# Refining an antibody against a Stage 0 sporulation protein A homolog

The target is a Stage 0 sporulation protein A homolog from Bacillota, possibly one domain of the full protein. The site spans two helices and the neighbouring strands and loops, mixing acidic and amide side chains with hydrophobic patches.

Target sequence: MSIVKKLVDVMNGSIEVETELGKETKFTLVLQHKVADNNLFLTKTDMSLVDEQQILQGKHVLLAEDNDLNAEIAITILEDMGLIVECIEDGIQCVTKMEQMPAKSYDLILMDVQMPHMDGYKATKTIRELSDEGKAHIPIVALTANAFEEDRKMAISKGMNDHIAKPIDVKKVEEVIISVLK

Starting antibody Fv: VH: QVQLVESGGGVVRPGRSLRLSCAASGFSLRFYDMNWVRQAPGKGLEWVAYINRLGNNKYYRDSVKGRFTISRDDSKNTLYLQMNSLRTEDTAVYYCARGPLGVPYDRGGRSPLAVWGLGTTVTVSS VL: DIVMTQSPLSLSVTPGEPASISCRSSQSLQNSEGVNYLDWYLQKPGHSPQLLIYLVKIRQSGVPDRFSGSGSGTEYTLKISRVEAEDVGVYYCMQRLTDSPTFGQGTKLEIK

All binding effects and structures described here come from computational prediction, not from experiment. Numbering runs sequentially along each chain, without an antibody scheme. Antibody residues are marked heavy or light, and the others belong to the target.

Initially, heavy Phe31, Tyr32, Arg53 and Leu101 meet the target helix carrying Glu72, Ile75 and Glu79. The light chain's CDR-L2 loop lies along the other helix, from Gln93 to Gln100. Each step mutates the working design, the best so far, and is compared with it.

## The edges of the interface

Step 1 makes light Val56Gln, which is predicted to bind worse. Both side chains only graze Gln100 from CDR-L2, so the new amide finds no steady partner. Light Lys57 gains packing against Thr96, and the contacts leave the decline unexplained. Valine stays.

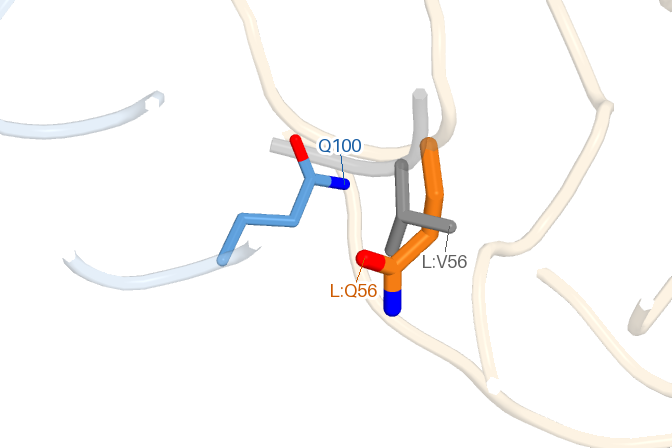
Light Val56Gln beside Gln100, with the old side chain gray, the new one orange and target residues blue. The close-ups each come from a single predicted structure, whose polar contacts are dashed; the text follows the consensus of the predictions, so the two can differ.

Step 2 combines heavy Ser28Gly and heavy Arg107Tyr, and predicted binding is improved. Heavy position 28, in CDR-H1, just brushes Glu72 before and after, while heavy position 107, in CDR-H3, has no lasting target contact. Heavy Phe31 even loses its packing on Ile75. The benefit may come through loop conformation, but neither mutation can be credited alone. Both enter the working design.

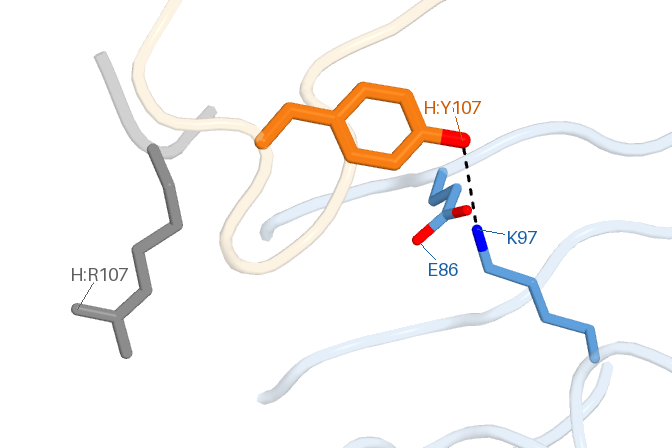
Heavy Arg107Tyr with target Glu86 and Lys97, the old binder laid onto the new pose.

## CDR-H3 and the flanking loops

With heavy Leu101Trp and heavy Val103Trp, step 3 is predicted to bind far worse. Heavy Leu101 nestles against Ala71, Glu72, Ile75 and Cys87, while heavy Val103 rests on Ile84 and forms a backbone-to-backbone hydrogen bond with Val85. The variant cannot be placed reliably on the target. Two indole rings are probably too bulky here, and the pair is dropped.

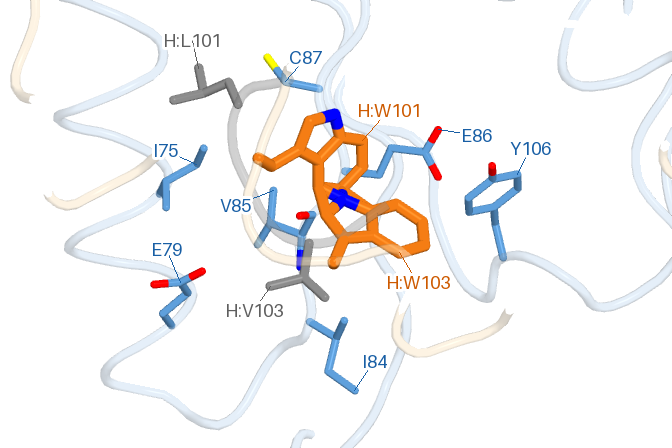
Heavy Leu101Trp and Val103Trp laid onto the earlier pose, near target Ile75, Ile84, Val85 and Cys87.

Step 4 pairs heavy Gly28Tyr with light Leu55Val, and the modelled interface deteriorates sharply. The tyrosine gains packing on Leu69, and the antibody shifts. The shorter valine keeps the backbone hydrogen bond to Gln100 but loses leucine's packing against Lys97. That loss may matter, as may the loss of glycine's flexibility. Neither mutation is kept.

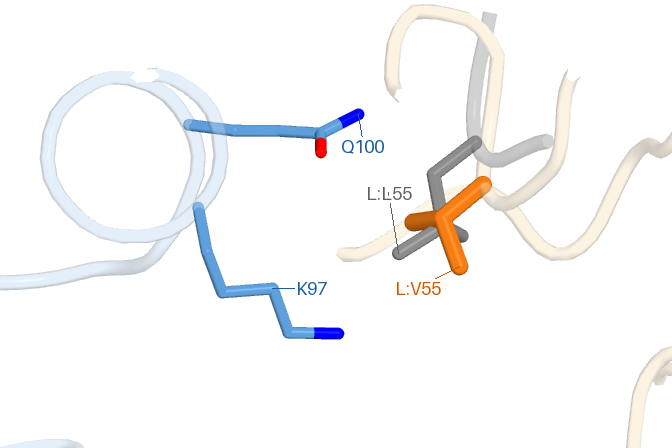
Light Leu55Val beside target Lys97 and Gln100.

Heavy Gly102Ser, in step 5, is expected to reduce affinity. Glycine hardly meets Ile75 and Val85, whereas serine hydrogen-bonds to Glu79 and the Val85 backbone. However, the pose moves: heavy Val103 loses its backbone bond with Val85, and heavy Tyr105 loses both its backbone bond to Glu86 and its packing on target Ser105. The new bonds apparently do not repay this disruption, so glycine remains.

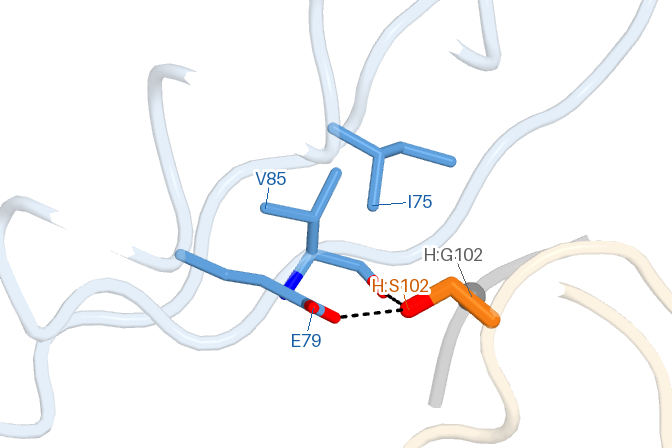
Heavy Gly102Ser among target Ile75, Glu79 and Val85.

Step 6 introduces heavy Leu101Tyr and heavy Tyr105Asp, and predicted binding is greatly reduced. No dependable pose emerges. Tyrosine may crowd the space that leucine fills, while aspartate removes a ring that packs on target His60 and Ser105 and puts negative charge near Glu86. Either could be responsible, and both are discarded.

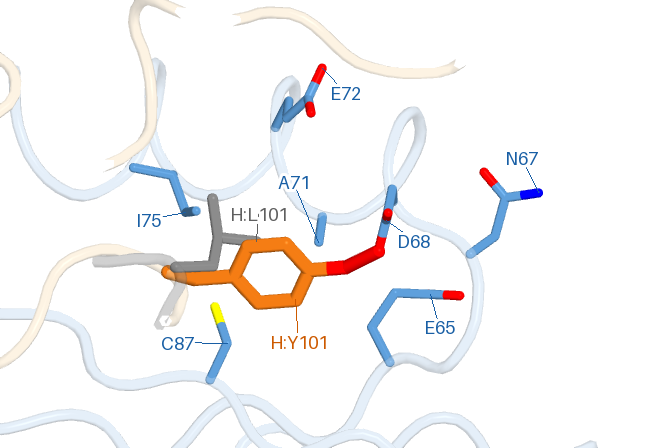
Heavy Leu101Tyr with target residues including Asp68, Ala71, Glu72, Ile75 and Cys87.

## CDR-L2 near Glu89 and Gln93

In step 7, light Arg59His leaves predicted binding essentially unchanged. Although the antibody shifts, the backbone hydrogen bond to Gln93 survives, as suits a contact that needs no particular side chain. The working design retains arginine.

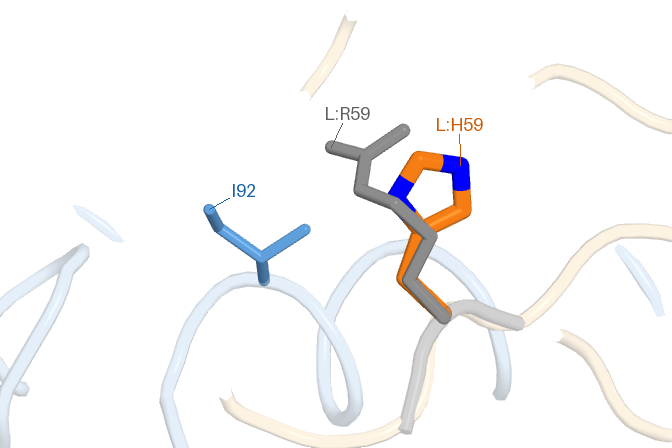
Light Arg59His near target Ile92.

Light Gln60Lys, in step 8, is expected to enhance affinity. Glutamine only skims Glu89 and Gln93, but lysine packs against Glu89 and forms a salt bridge with it. The pose adjusts, and light Ser61 trades its earlier hydrogen bond to Glu89 for a backbone one. Pairing a long, positive side chain with the carboxylate probably explains the gain, and lysine is carried forward.

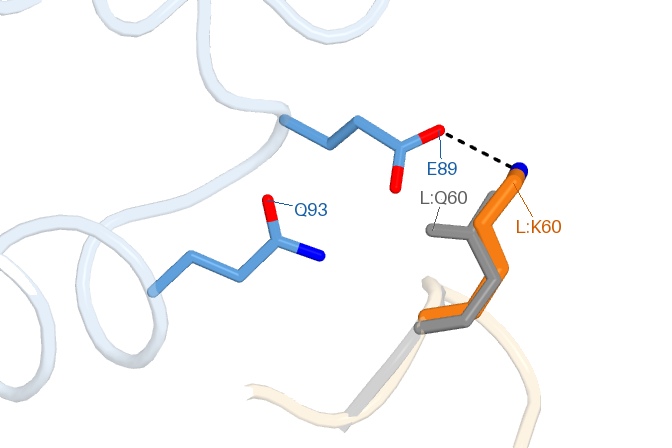
Light Gln60Lys beside target Glu89 and Gln93.

## CDR-H3 between helix and strand

Step 9 makes heavy Val103Leu, and the modelled interface deteriorates. Leucine preserves the Ile84 packing and the Val85 backbone bond, but the antibody moves. Valine's beta-branched shape favors an extended backbone, which may suit pairing with this strand. Leucine is set aside.

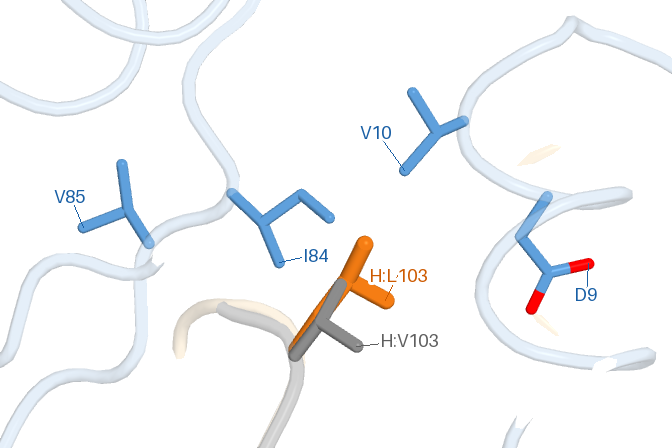
Heavy Val103Leu with target Asp9, Val10, Ile84 and Val85, the old binder laid onto the new pose.

Step 10, heavy Val103Phe, is predicted to bind worse. The same contacts with Ile84 and Val85 persist, so they do not explain the result. The larger ring finds no additional partner, consistent with shape mattering more than hydrophobic bulk. Valine stays.

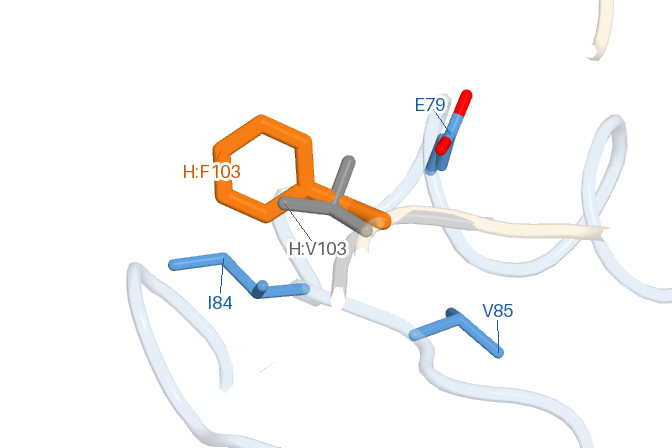
Heavy Val103Phe near target Glu79, Ile84 and Val85.

Step 11, heavy Leu101Pro, is predicted to bind better. In a shifted pose, proline keeps the packing on Ala71 and Cys87 and gives up that on Glu72 and Ile75. Its compact ring restricts the backbone, which may hold CDR-H3 in a suitable shape and outweigh the lost contacts. Proline joins the working design.

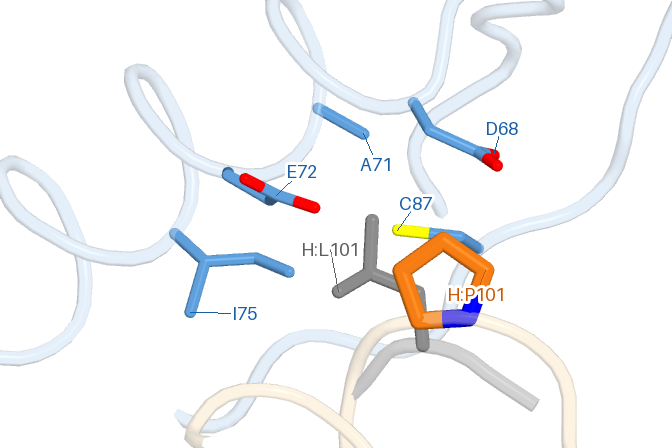
Heavy Leu101Pro among target Asp68, Ala71, Glu72, Ile75 and Cys87.

Step 12 couples heavy Val103Ser with light Arg96Gly, and predicted binding is reduced. Serine keeps the Val85 backbone bond, and light position 96, in CDR-L3, has no stable target contact in either form. Nearby, heavy Pro101 loses its Ala71 packing and heavy Tyr105 its backbone bond to Glu86. Either mutation might loosen CDR-H3, and neither is retained.

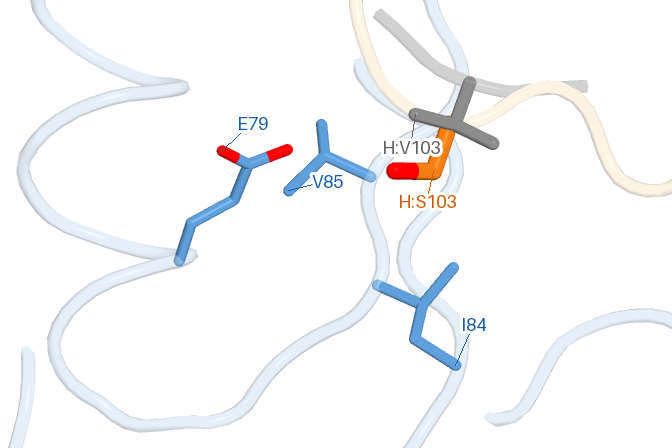
Heavy Val103Ser near target Glu79, Ile84 and Val85.

## Along the two helices

After light Lys57Ala in step 13, predicted binding is about the same. Both residues make only glancing contact with Thr96 and Gln100, so the long CDR-L2 side chain seems to contribute little. The working design keeps lysine.

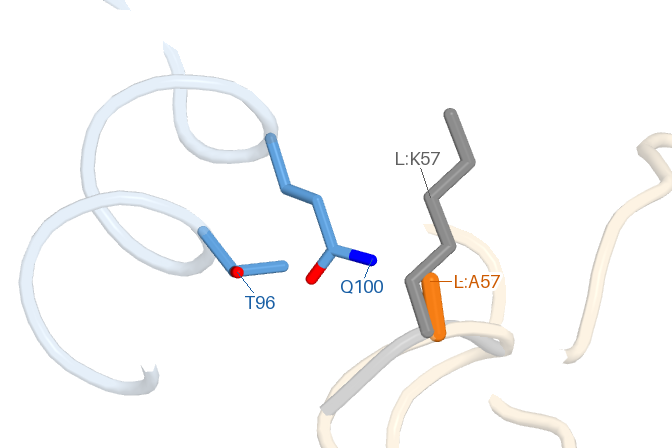
Light Lys57Ala with target Thr96 and Gln100, the old binder laid onto the new pose.

Step 14, heavy Tyr32Val, is expected to leave affinity roughly unchanged. Valine loses tyrosine's hydrogen bond and packing with Glu72, and heavy Pro101 loses contact with Ala71. Heavy Val2 gains packing on Asp68, which may compensate. The mutation is not adopted.

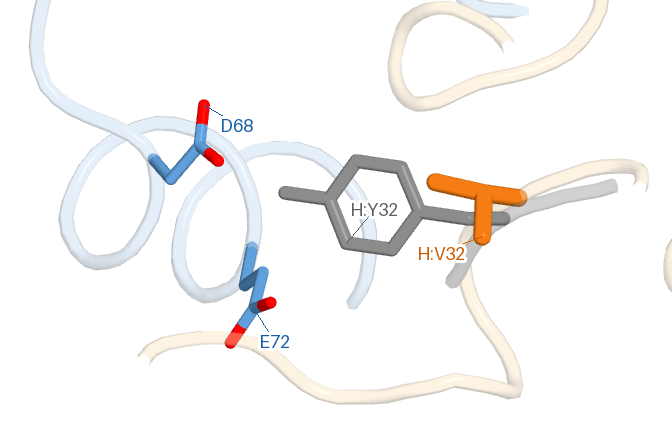
Heavy Tyr32Val beside target Asp68 and Glu72.

Step 15 brings together heavy Phe27Asn and light Val35Tyr, and the variant is predicted to bind much worse. Beforehand, heavy Phe27 scarcely reaches Leu69 and Glu72, while light Val35, in CDR-L1, lies against Met101. Afterwards the pose is too uncertain to read. Asparagine may remove internal support for CDR-H1, or tyrosine may crowd Met101. Both are dropped.

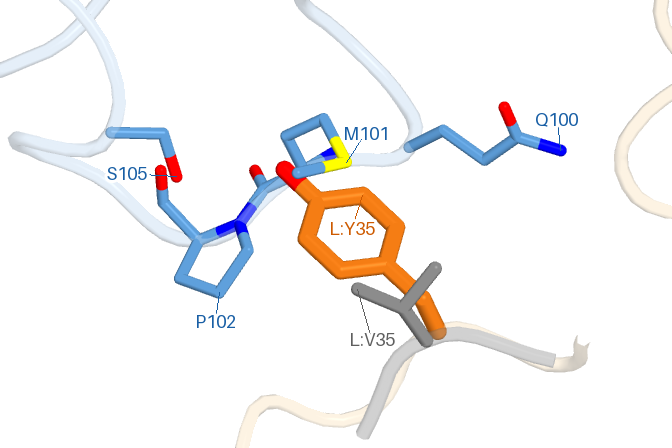
Light Val35Tyr laid onto the earlier pose, near target Gln100, Met101, Pro102 and Ser105.

With light Tyr54Leu in step 16, the modelled interface deteriorates severely. This framework tyrosine hydrogen-bonds to Gln93, whereas leucine, shorter and without a hydroxyl, makes no steady contact. The antibody moves, and heavy Pro101 loses its packing on Ala71. The tyrosine probably helps orient the whole Fv, and it stays.

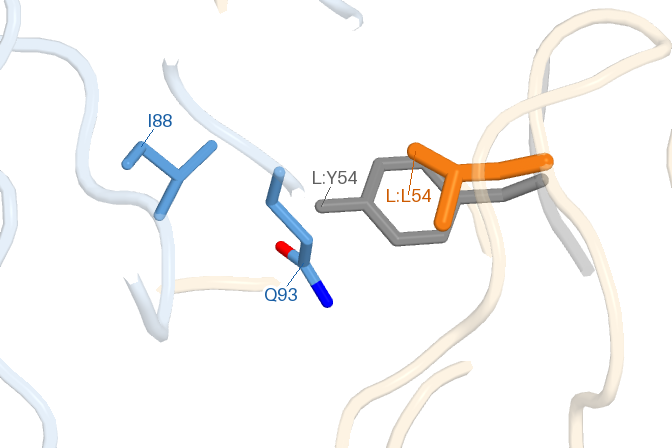
Light Tyr54Leu beside target Ile88 and Gln93.

## The whole interface

The best design is the one from step 11, carrying heavy Ser28Gly, Leu101Pro and Arg107Tyr with light Gln60Lys. It is predicted to bind far better than the starting antibody.

Final sequence: VH: QVQLVESGGGVVRPGRSLRLSCAASGFGLRFYDMNWVRQAPGKGLEWVAYINRLGNNKYYRDSVKGRFTISRDDSKNTLYLQMNSLRTEDTAVYYCARGPPGVPYDYGGRSPLAVWGLGTTVTVSS VL: DIVMTQSPLSLSVTPGEPASISCRSSQSLQNSEGVNYLDWYLQKPGHSPQLLIYLVKIRKSGVPDRFSGSGSGTEYTLKISRVEAEDVGVYYCMQRLTDSPTFGQGTKLEIK

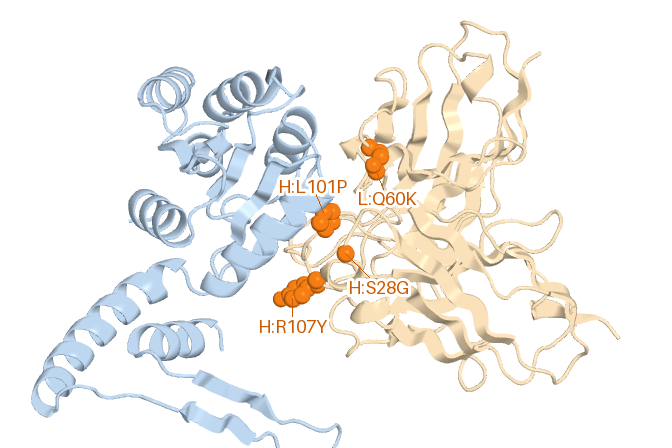
The final complex, with the target pale blue, the binder pale orange and side chains that differ from the start as orange spheres.

The predictions favor positive side chains opposite the target's acids: light Lys60 at Glu89, heavy Arg53 at Glu79 and heavy Arg98 at Asp68, although only the first is tested by mutation. Glu72 receives a backbone hydrogen bond from heavy Gly28 and packing from heavy Phe31 and Tyr32, of which the tyrosine appears replaceable.

In CDR-H3, they favor compact residues: heavy Pro101 against Ala71 and Cys87, glycine at heavy 102, and heavy Val103 paired with the Val85 backbone. The aromatic heavy Tyr105 then covers target His60, Met101, Ser105 and Tyr106. On the light chain, they favor Tyr54 bonded to target Gln93, with aliphatic light Leu55 and Ile58 along that helix and light Val35 on Met101. Light positions 57 and 59 tolerate the substitutions tried.

The predictions argue against extra bulk at heavy positions 101 to 103, against removing light Tyr54, and against new hydrogen bonds that cost the backbone pairing with the target strand.